The target was the tissue inhibitor of metalloproteinase from Chryseobacterium.

Target sequence: MKYLFLILFSAIGIQCTVKNETAYFDHRFVVIDAKIFKIEEKSNMIVYHFKNTKLAGIFASEKKCDQSLKSWKKIKLNKSYKLILSPMIIANTRASAFDITINGDFIWSSDMKEKYYDNCNNVCGNKIYEIK

Starting antibody Fv, numbered sequentially along each chain (H: heavy, L: light, target residues unprefixed): VH: DVQLQESGPSLVKPSQTLSLTCSVTGDSITSQEWSWIRKFPGNRLEYMGYVQRSGAVYYNPSLKSRISITRDTSKNQYYLDLNSVTTEDTATYYCANFLGEYWGQGTLVTVSA VL: DIVLTQSPATLSVTPGNSVSLSCRASQSIDDYLHWYQQKSHESPRLLIKYASTRVSGIPSRFRGRGRGTRFRLSINSVETEDFGMYFCQQLYNLPPTFGGGTKLEIK

Computed backbone of the complex, before any changes:
Amino acid sequence: MKYLFLILFSAIGIQCTVKNETAYFDHRFVVIDAKIFKIEEKSNMIVYHFKNTKLAGIFASEKKCDQSLKSWKKIKLNKSYKLILSPMIIANTRASAFDITINGDFIWSSDMKEKYYDNCNNVCGNKIYEIK
Amino acid sequence: DVQLQESGPSLVKPSQTLSLTCSVTGDSITSQEWSWIRKFPGNRLEYMGYVQRSGAVYYNPSLKSRISITRDTSKNQYYLDLNSVTTEDTATYYCANFLGEYWGQGTLVTVSA
Amino acid sequence: DIVLTQSPATLSVTPGNSVSLSCRASQSIDDYLHWYQQKSHESPRLLIKYASTRVSGIPSRFRGRGRGTRFRLSINSVETEDFGMYFCQQLYNLPPTFGGGTKLEIK
């Protein structure tokens, strides 16, 4: 996974600060091909709901982010994308009820069917860097 | 190298809000998860909550109605606010990354009339 | 919440001897257990992550073992700088709870 993460960032031209000496369970990325079927705009965040035949998931992106690269494309509802997702760092998200909030806005609860992802690394506000 | 430092008052009166700042150097606060943890007299550690890389927050349910964790990415700082404190909130407060690799020095906060 | 029970509460040892500290979880946490050392007037120091992985710079005399509900931290040939408090923490469920600690002291 670490080598795939580095290759993907290098291949798509994104310059990121990679944290050295990461533990086995942090900085892992998964690439999921999925349709974005719901977009919720909150006060400071945009919440994206996605699904494919295997799972449904949620991530949020800050509205304020650096979109200076012209390769970023506006996200379209009901379109499929390859999403570069960071899973939650905690191992068991289903054991007890808890909520994820951002600036007081409800984002996700542990009893929802969708899996929450801490970040989508190729999404920045309302735009995505498409990978092939 | 990553370093964390807590700052804030050492004495807070009951019913007031305890407010602390954690200053992070050597890493961007958006690159990992950052926690608040407190140690009571008698060596009991309590996990208070953490802010994710996205800015989403988790609060320990035992503190949910009283706790707020926020951050300022331009200052590379994150914050703890604990409302309506009592003498039972007297503790040493630590900031740390989620995985526990880096800790601040700790700040003793005494809640006393 | 997952309860971590550490035993003994206090462990007295002569430098040069070996010790083993126990941490028991109230339910299975797989290998999601960290061990910390905290000396007087210092912050916690991560020794072992994920039950058995020694953090870079930690002496090889520290060894972690366990999976599920039973975990041990071994210190072979205790040195004078090893005295202090030892805590376990689980990272399997939120909140990531801590054990009550074991005080390692000179005999």

The structures and binding effects described here are model predictions, and experiments might show something different.

The first design combined H:Q32L/H:Q52L/L:N93T. Originally, H:Q32 in CDR-H1 had no consistent target contact, H:Q52 in CDR-H2 rested against Y116 and D118, and L:N93 in CDR-L3 hydrogen-bonded to N92. The design ranked far higher and became the parent sequence, the base for further mutations. H:L52 kept the old contacts and also reached M88 and I100, suggesting that leucine suited this largely hydrophobic patch. L:T93 touched A95 and hydrogen-bonded to S96 and the backbone of N92, while H:L32 remained unengaged. Nearby, H:R53 and H:S54 gained hydrogen bonds to D118. Because the mutations came together, none could be credited alone.

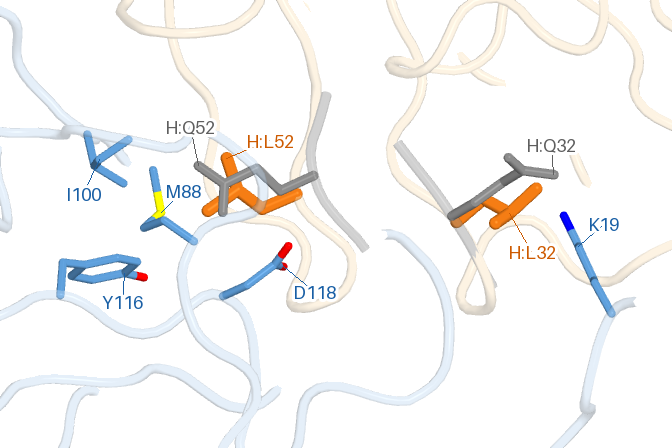
H:Q52L and H:Q32L with target residues M88, I100, Y116 and D118, showing old side chains in gray, new ones in orange and the target in blue. In every panel, a dashed line is a polar contact in that particular model; the text follows the consensus of the predictions, so the two can differ.

Next came H:A56S/L:H34Y/L:L94F. H:A56 in CDR-H2 grazed M45, I100, T101, I102, I107 and Y116, and L:H34 in CDR-L1 had no regular partner. L:L94 in CDR-L3 lay against I90 and F98, with its backbone hydrogen-bonded to S96. This design ranked far lower and could not be placed reliably on the target. A polar serine in greasy surroundings or a bulky ring at L:94 might have been responsible, but the effects could not be separated.

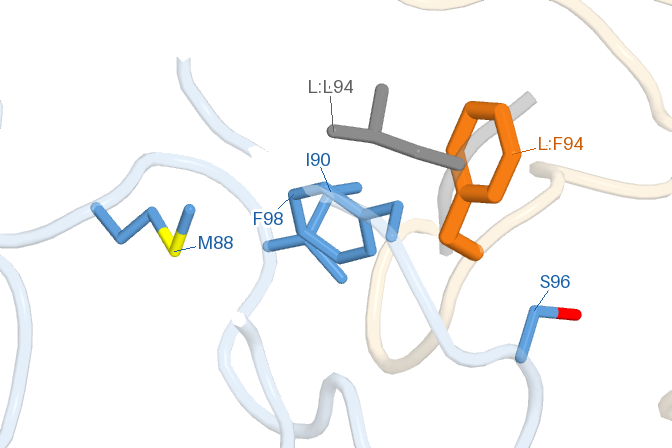
L:L94F with target residues M88, I90, S96 and F98.

H:R53Q changed a CDR-H2 arginine that hydrogen-bonded to S86 and, through its backbone, to D118. The ranking stayed about level, and the parent sequence was kept. Glutamine gave up the S86 bond but preserved the backbone bond and settled against D118, so the arginine side chain appeared dispensable.

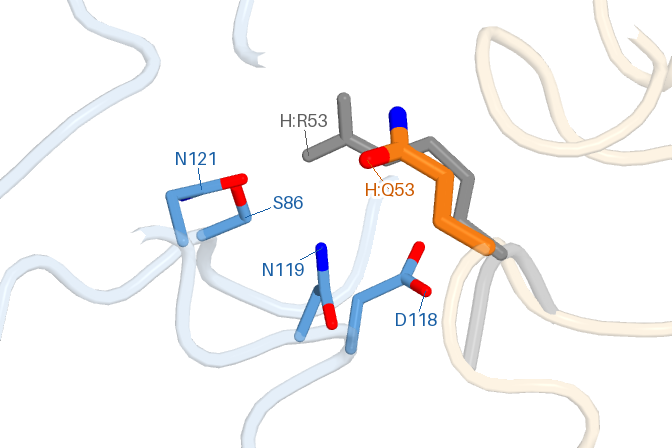
H:R53Q with target residues S86, D118, N119 and N121.

The same mutation returned in H:E33Q/H:R53Q. H:E33 in CDR-H1 touched I89 and D118, putting its negative charge close to that of the aspartate. The pair ranked higher and became the parent sequence. H:Q33 still touched I89 and now hydrogen-bonded to D118, H:Q53 retained its backbone bond, and the backbone of H:S54 gained a bond to D118. Since H:R53Q alone had been neutral, the gain probably came from H:E33Q, which replaced a repelling carboxylate with a similarly sized amide able to donate a hydrogen bond.

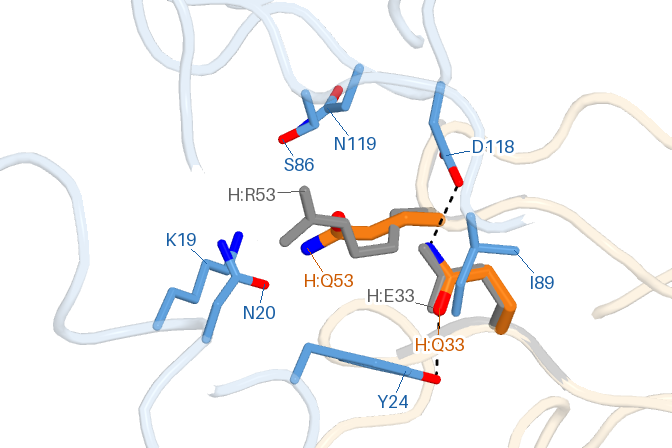
H:E33Q and H:R53Q with target residues S86, I89, D118 and N119.

In H:L32N/L:Y32W/L:Y92F, the unengaged H:L32 changed along with two tyrosines. L:Y32 in CDR-L1 leaned on A91, while L:Y92 in CDR-L3 held N92 through packing and both backbone and side-chain hydrogen bonds. The result ranked about the same and was not carried forward. L:W32 reached I90 as well as A91. L:F92 lost the side-chain bond but paired its backbone with A91 and N92 and touched A95. Gains and losses may have cancelled out.

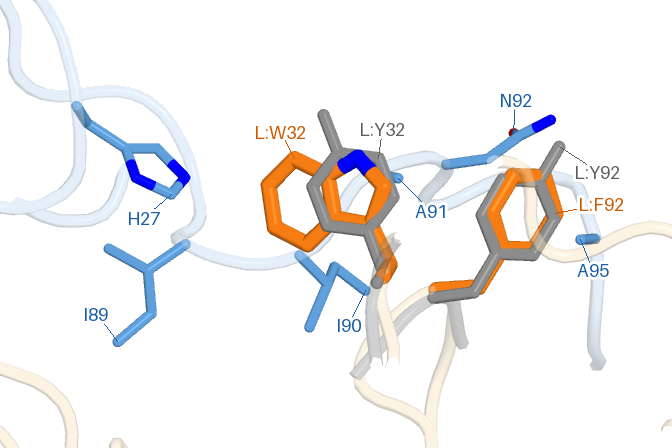
L:Y92F and L:Y32W with target residues I90, A91, N92 and A95.

H:G55F/L:Y92P replaced a CDR-H2 glycine that brushed M45, together with the tyrosine bonded to N92. It ranked far lower than the parent sequence, and no dependable model of the complex emerged. Proline lacks a backbone NH and restricts loop shape, so it may have disrupted the pairing with N92. Phenylalanine could also have crowded or strained the heavy-chain loop.

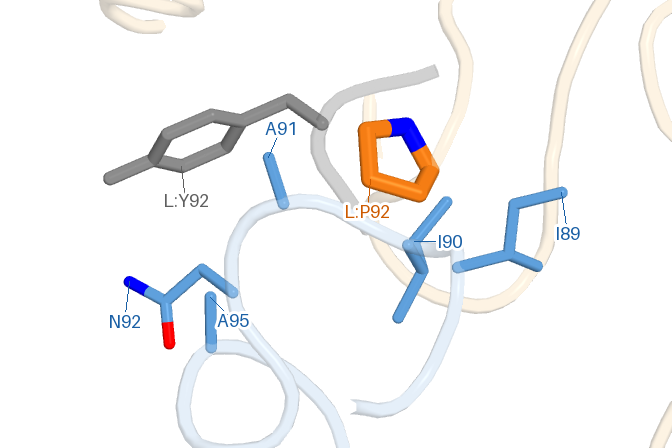
L:Y92P, overlaid on the parent's pose, with target residues I90, A91, N92 and A95.

H:Y50W enlarged a CDR-H2 aromatic that sat against I89. This single mutation sent the design far lower in the ranking. Its position on the target was too uncertain to read new contacts, but the larger indole plausibly did not fit the space that tyrosine had occupied.

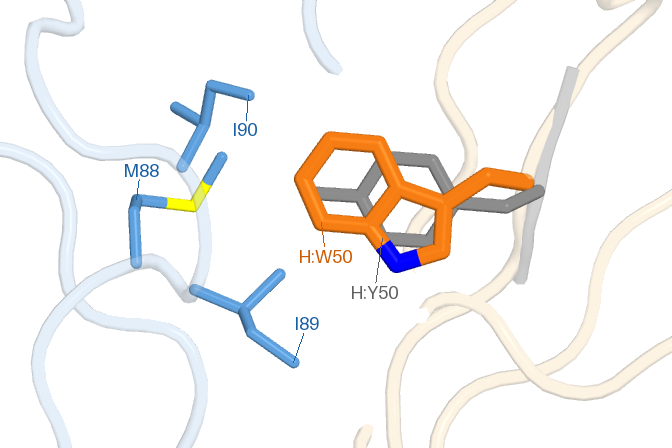
H:Y50W, overlaid on the parent's pose, with target residues M88, I89 and I90.

The next design was H:T30Y/L:Y50H/L:L91F. Neither H:T30 in CDR-H1 nor L:Y50 in CDR-L2 had a persistent contact in the parent, and L:L91 in CDR-L3 only skimmed I90 and A91. The combination ranked lower. H:Y30 formed a hydrogen bond to E62, L:H50 found no partner, and L:F91 remained in marginal contact. Elsewhere, L:Y92 gained a backbone bond to A91 and H:Q33 lost its packing with I89. These mixed changes did not clearly explain the drop.

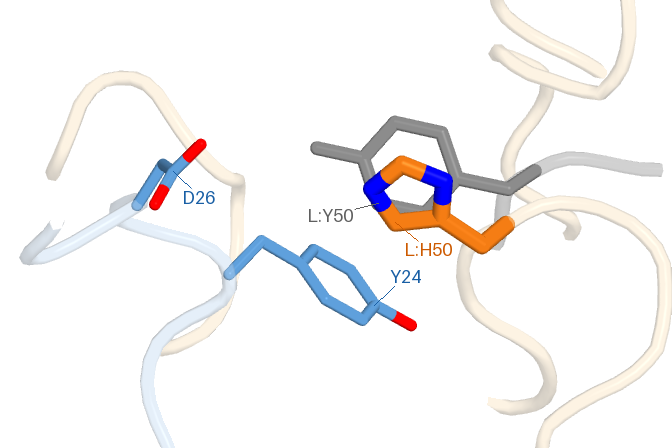
L:Y50H with target residues Y24 and D26.

H:S54G removed the side chain of a CDR-H2 serine that bonded to D118 through both its backbone and its hydroxyl. Ranking higher, this design became the parent sequence. H:G54 made a direct backbone-to-backbone hydrogen bond with D118. Around it, H:Q33 packed against D118, H:Q53 met N119, and H:V57 added a bond to T101, although H:Y50 lost contact with I89. Glycine's small size and flexibility probably let the loop settle more closely against the target's strands.

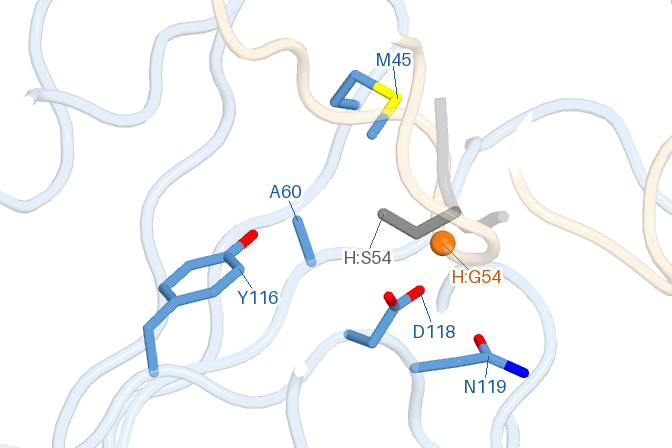
H:S54G with target residues M45, A60, Y116, D118 and N119.

H:Q33Y/H:G54L then altered the glutamine and glycine that hydrogen-bonded to D118. The design ranked far lower, with no trustworthy placement on the target. Both replacements added bulk, and either might have disturbed the close fit around the aspartate.

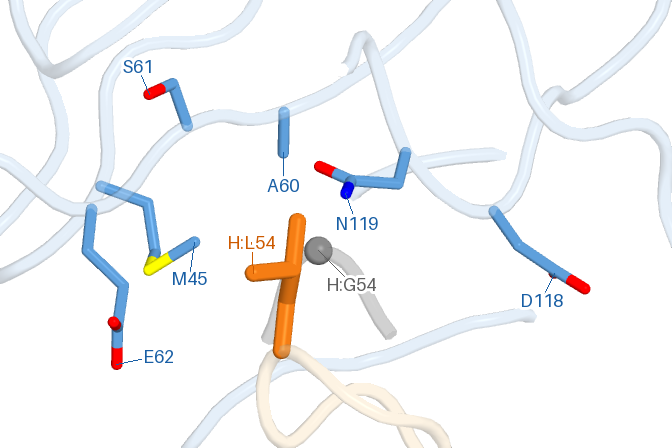
H:G54L with target residues M45, A60, E62, D118 and N119.

H:Y59N/H:E101K changed a CDR-H2 tyrosine that lightly touched T101 and a CDR-H3 glutamate with no stable target contact. The ranking was essentially unchanged, so the parent sequence stayed. H:N59 still grazed T101, and H:K101 found no partner. Some contacts elsewhere dropped out, including H:F98 with I90 and L:Y50 with D26. The mutated positions seemed peripheral enough to tolerate change, even a charge reversal at H:101.

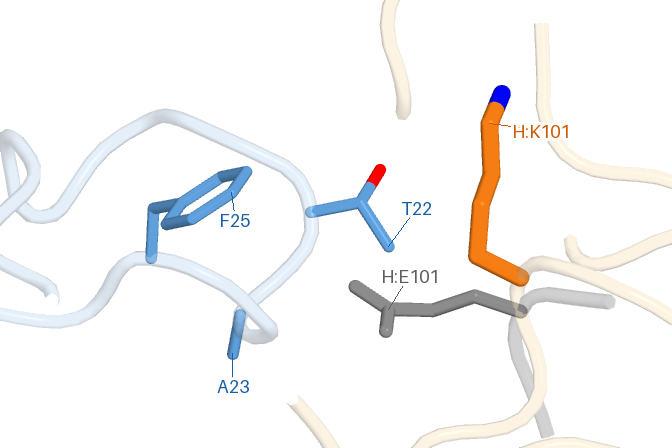
H:E101K with target residues T22, A23 and F25.

H:A56V enlarged the alanine in light contact with M45, I100, T101, I102, I107 and Y116. It ranked far lower. Valine did pack against I100 and I102, but neighbouring H:V57 lost its backbone pairing with T101, H:L52 lost I100, and H:Q33 no longer packed against D118. The branched side chain probably wedged the loop away from the target, costing more than its own hydrophobic contacts returned.

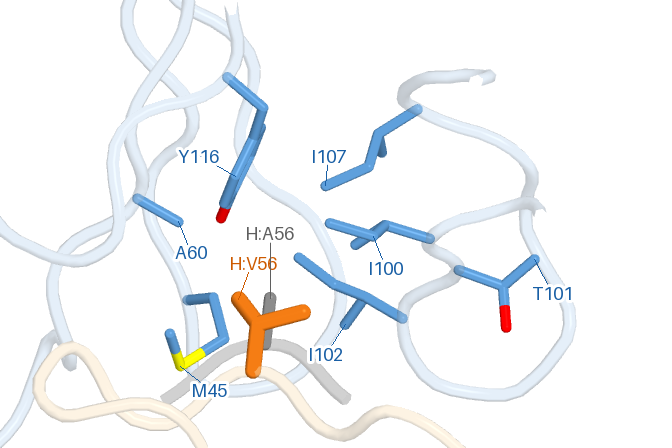
H:A56V with target residues M45, I100, T101, I102, I107 and Y116.

That mutation also appeared in H:A56V/L:K49T/L:L94Y. The framework residue L:K49 had no lasting target contact, whereas L:L94 sat against I90 and F98 and bonded to S96 through its backbone. This design also ranked far lower than the parent sequence, and its binding arrangement was unresolved. Because H:A56V had caused a large drop alone, the result said little about the light-chain mutations.

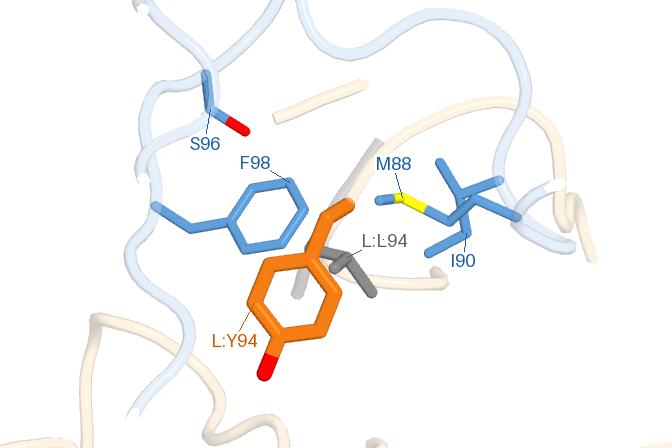
L:L94Y with target residues M88, I90, S96 and F98.

H:F98Y/L:Y32L changed the CDR-H3 phenylalanine lying against I89 and I90 and the CDR-L1 tyrosine resting on A91. The pair ranked lower. H:Y98 kept I89 but lost I90, L:L32 scarcely reached A91, and L:Y50 lost its contacts with D26. Poorer coverage of the hydrophobic I89–A91 stretch was a likely cause, though neither mutation was tested alone.

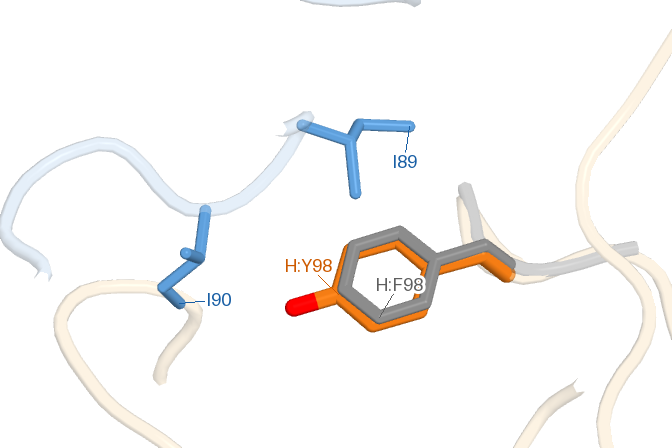
H:F98Y with target residues I89 and I90.

The best design overall was the parent sequence established by H:S54G, carrying H:Q32L/H:E33Q/H:Q52L/H:R53Q/H:S54G/L:N93T. It ranked far higher than the starting antibody, and its interface was predicted with confidence.

Final sequence: VH: DVQLQESGPSLVKPSQTLSLTCSVTGDSITSLQWSWIRKFPGNRLEYMGYVLQGGAVYYNPSLKSRISITRDTSKNQYYLDLNSVTTEDTATYYCANFLGEYWGQGTLVTVSA VL: DIVLTQSPATLSVTPGNSVSLSCRASQSIDDYLHWYQQKSHESPRLLIKYASTRVSGIPSRFRGRGRGTRFRLSINSVETEDFGMYFCQQLYTLPPTFGGGTKLEIK

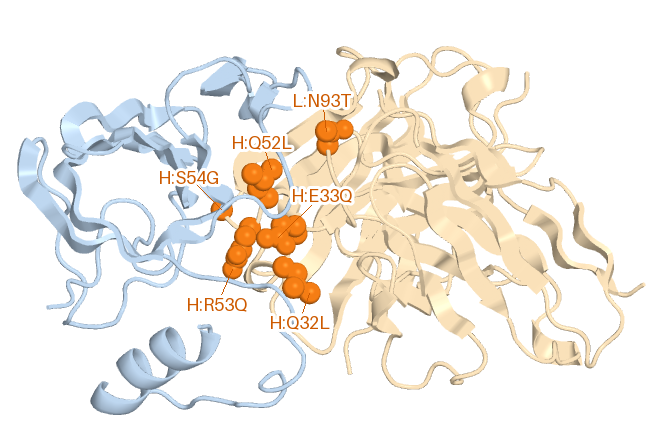
The final complex, with the target in pale blue, the binder in pale orange and side chains that differ from the start as orange spheres.

Against this target, the predictions favored a close, uncharged fit around D118: a neutral hydrogen-bond donor at H:33, glycine at H:54, and backbone bonds from H:53 and H:54. Beside these, the best design placed leucine at H:52 against I100 and Y116 and kept a small alanine at H:56, apparently leaving room for H:V57 to pair with the backbone of T101. H:Y58 rested on F98, and framework residue H:R71 formed a salt bridge with E62.

Along the target loop from I89 to F98, the predictions favored hydrophobic cover combined with backbone pairing. H:F98, H:L99, L:Y32 and L:L94 supplied the cover, L:L91 and L:Y92 paired with A91 and N92, and L:T93 sat against S96.

The clearest things to avoid were a negative charge beside D118, valine at H:56 and tryptophan at H:50. Bulky residues at H:33, H:54 or H:55, aromatics at L:94 and proline at L:92 also looked risky, although they appeared only in combinations. Predicted binding seemed to depend more on letting the backbones meet than on adding larger side chains.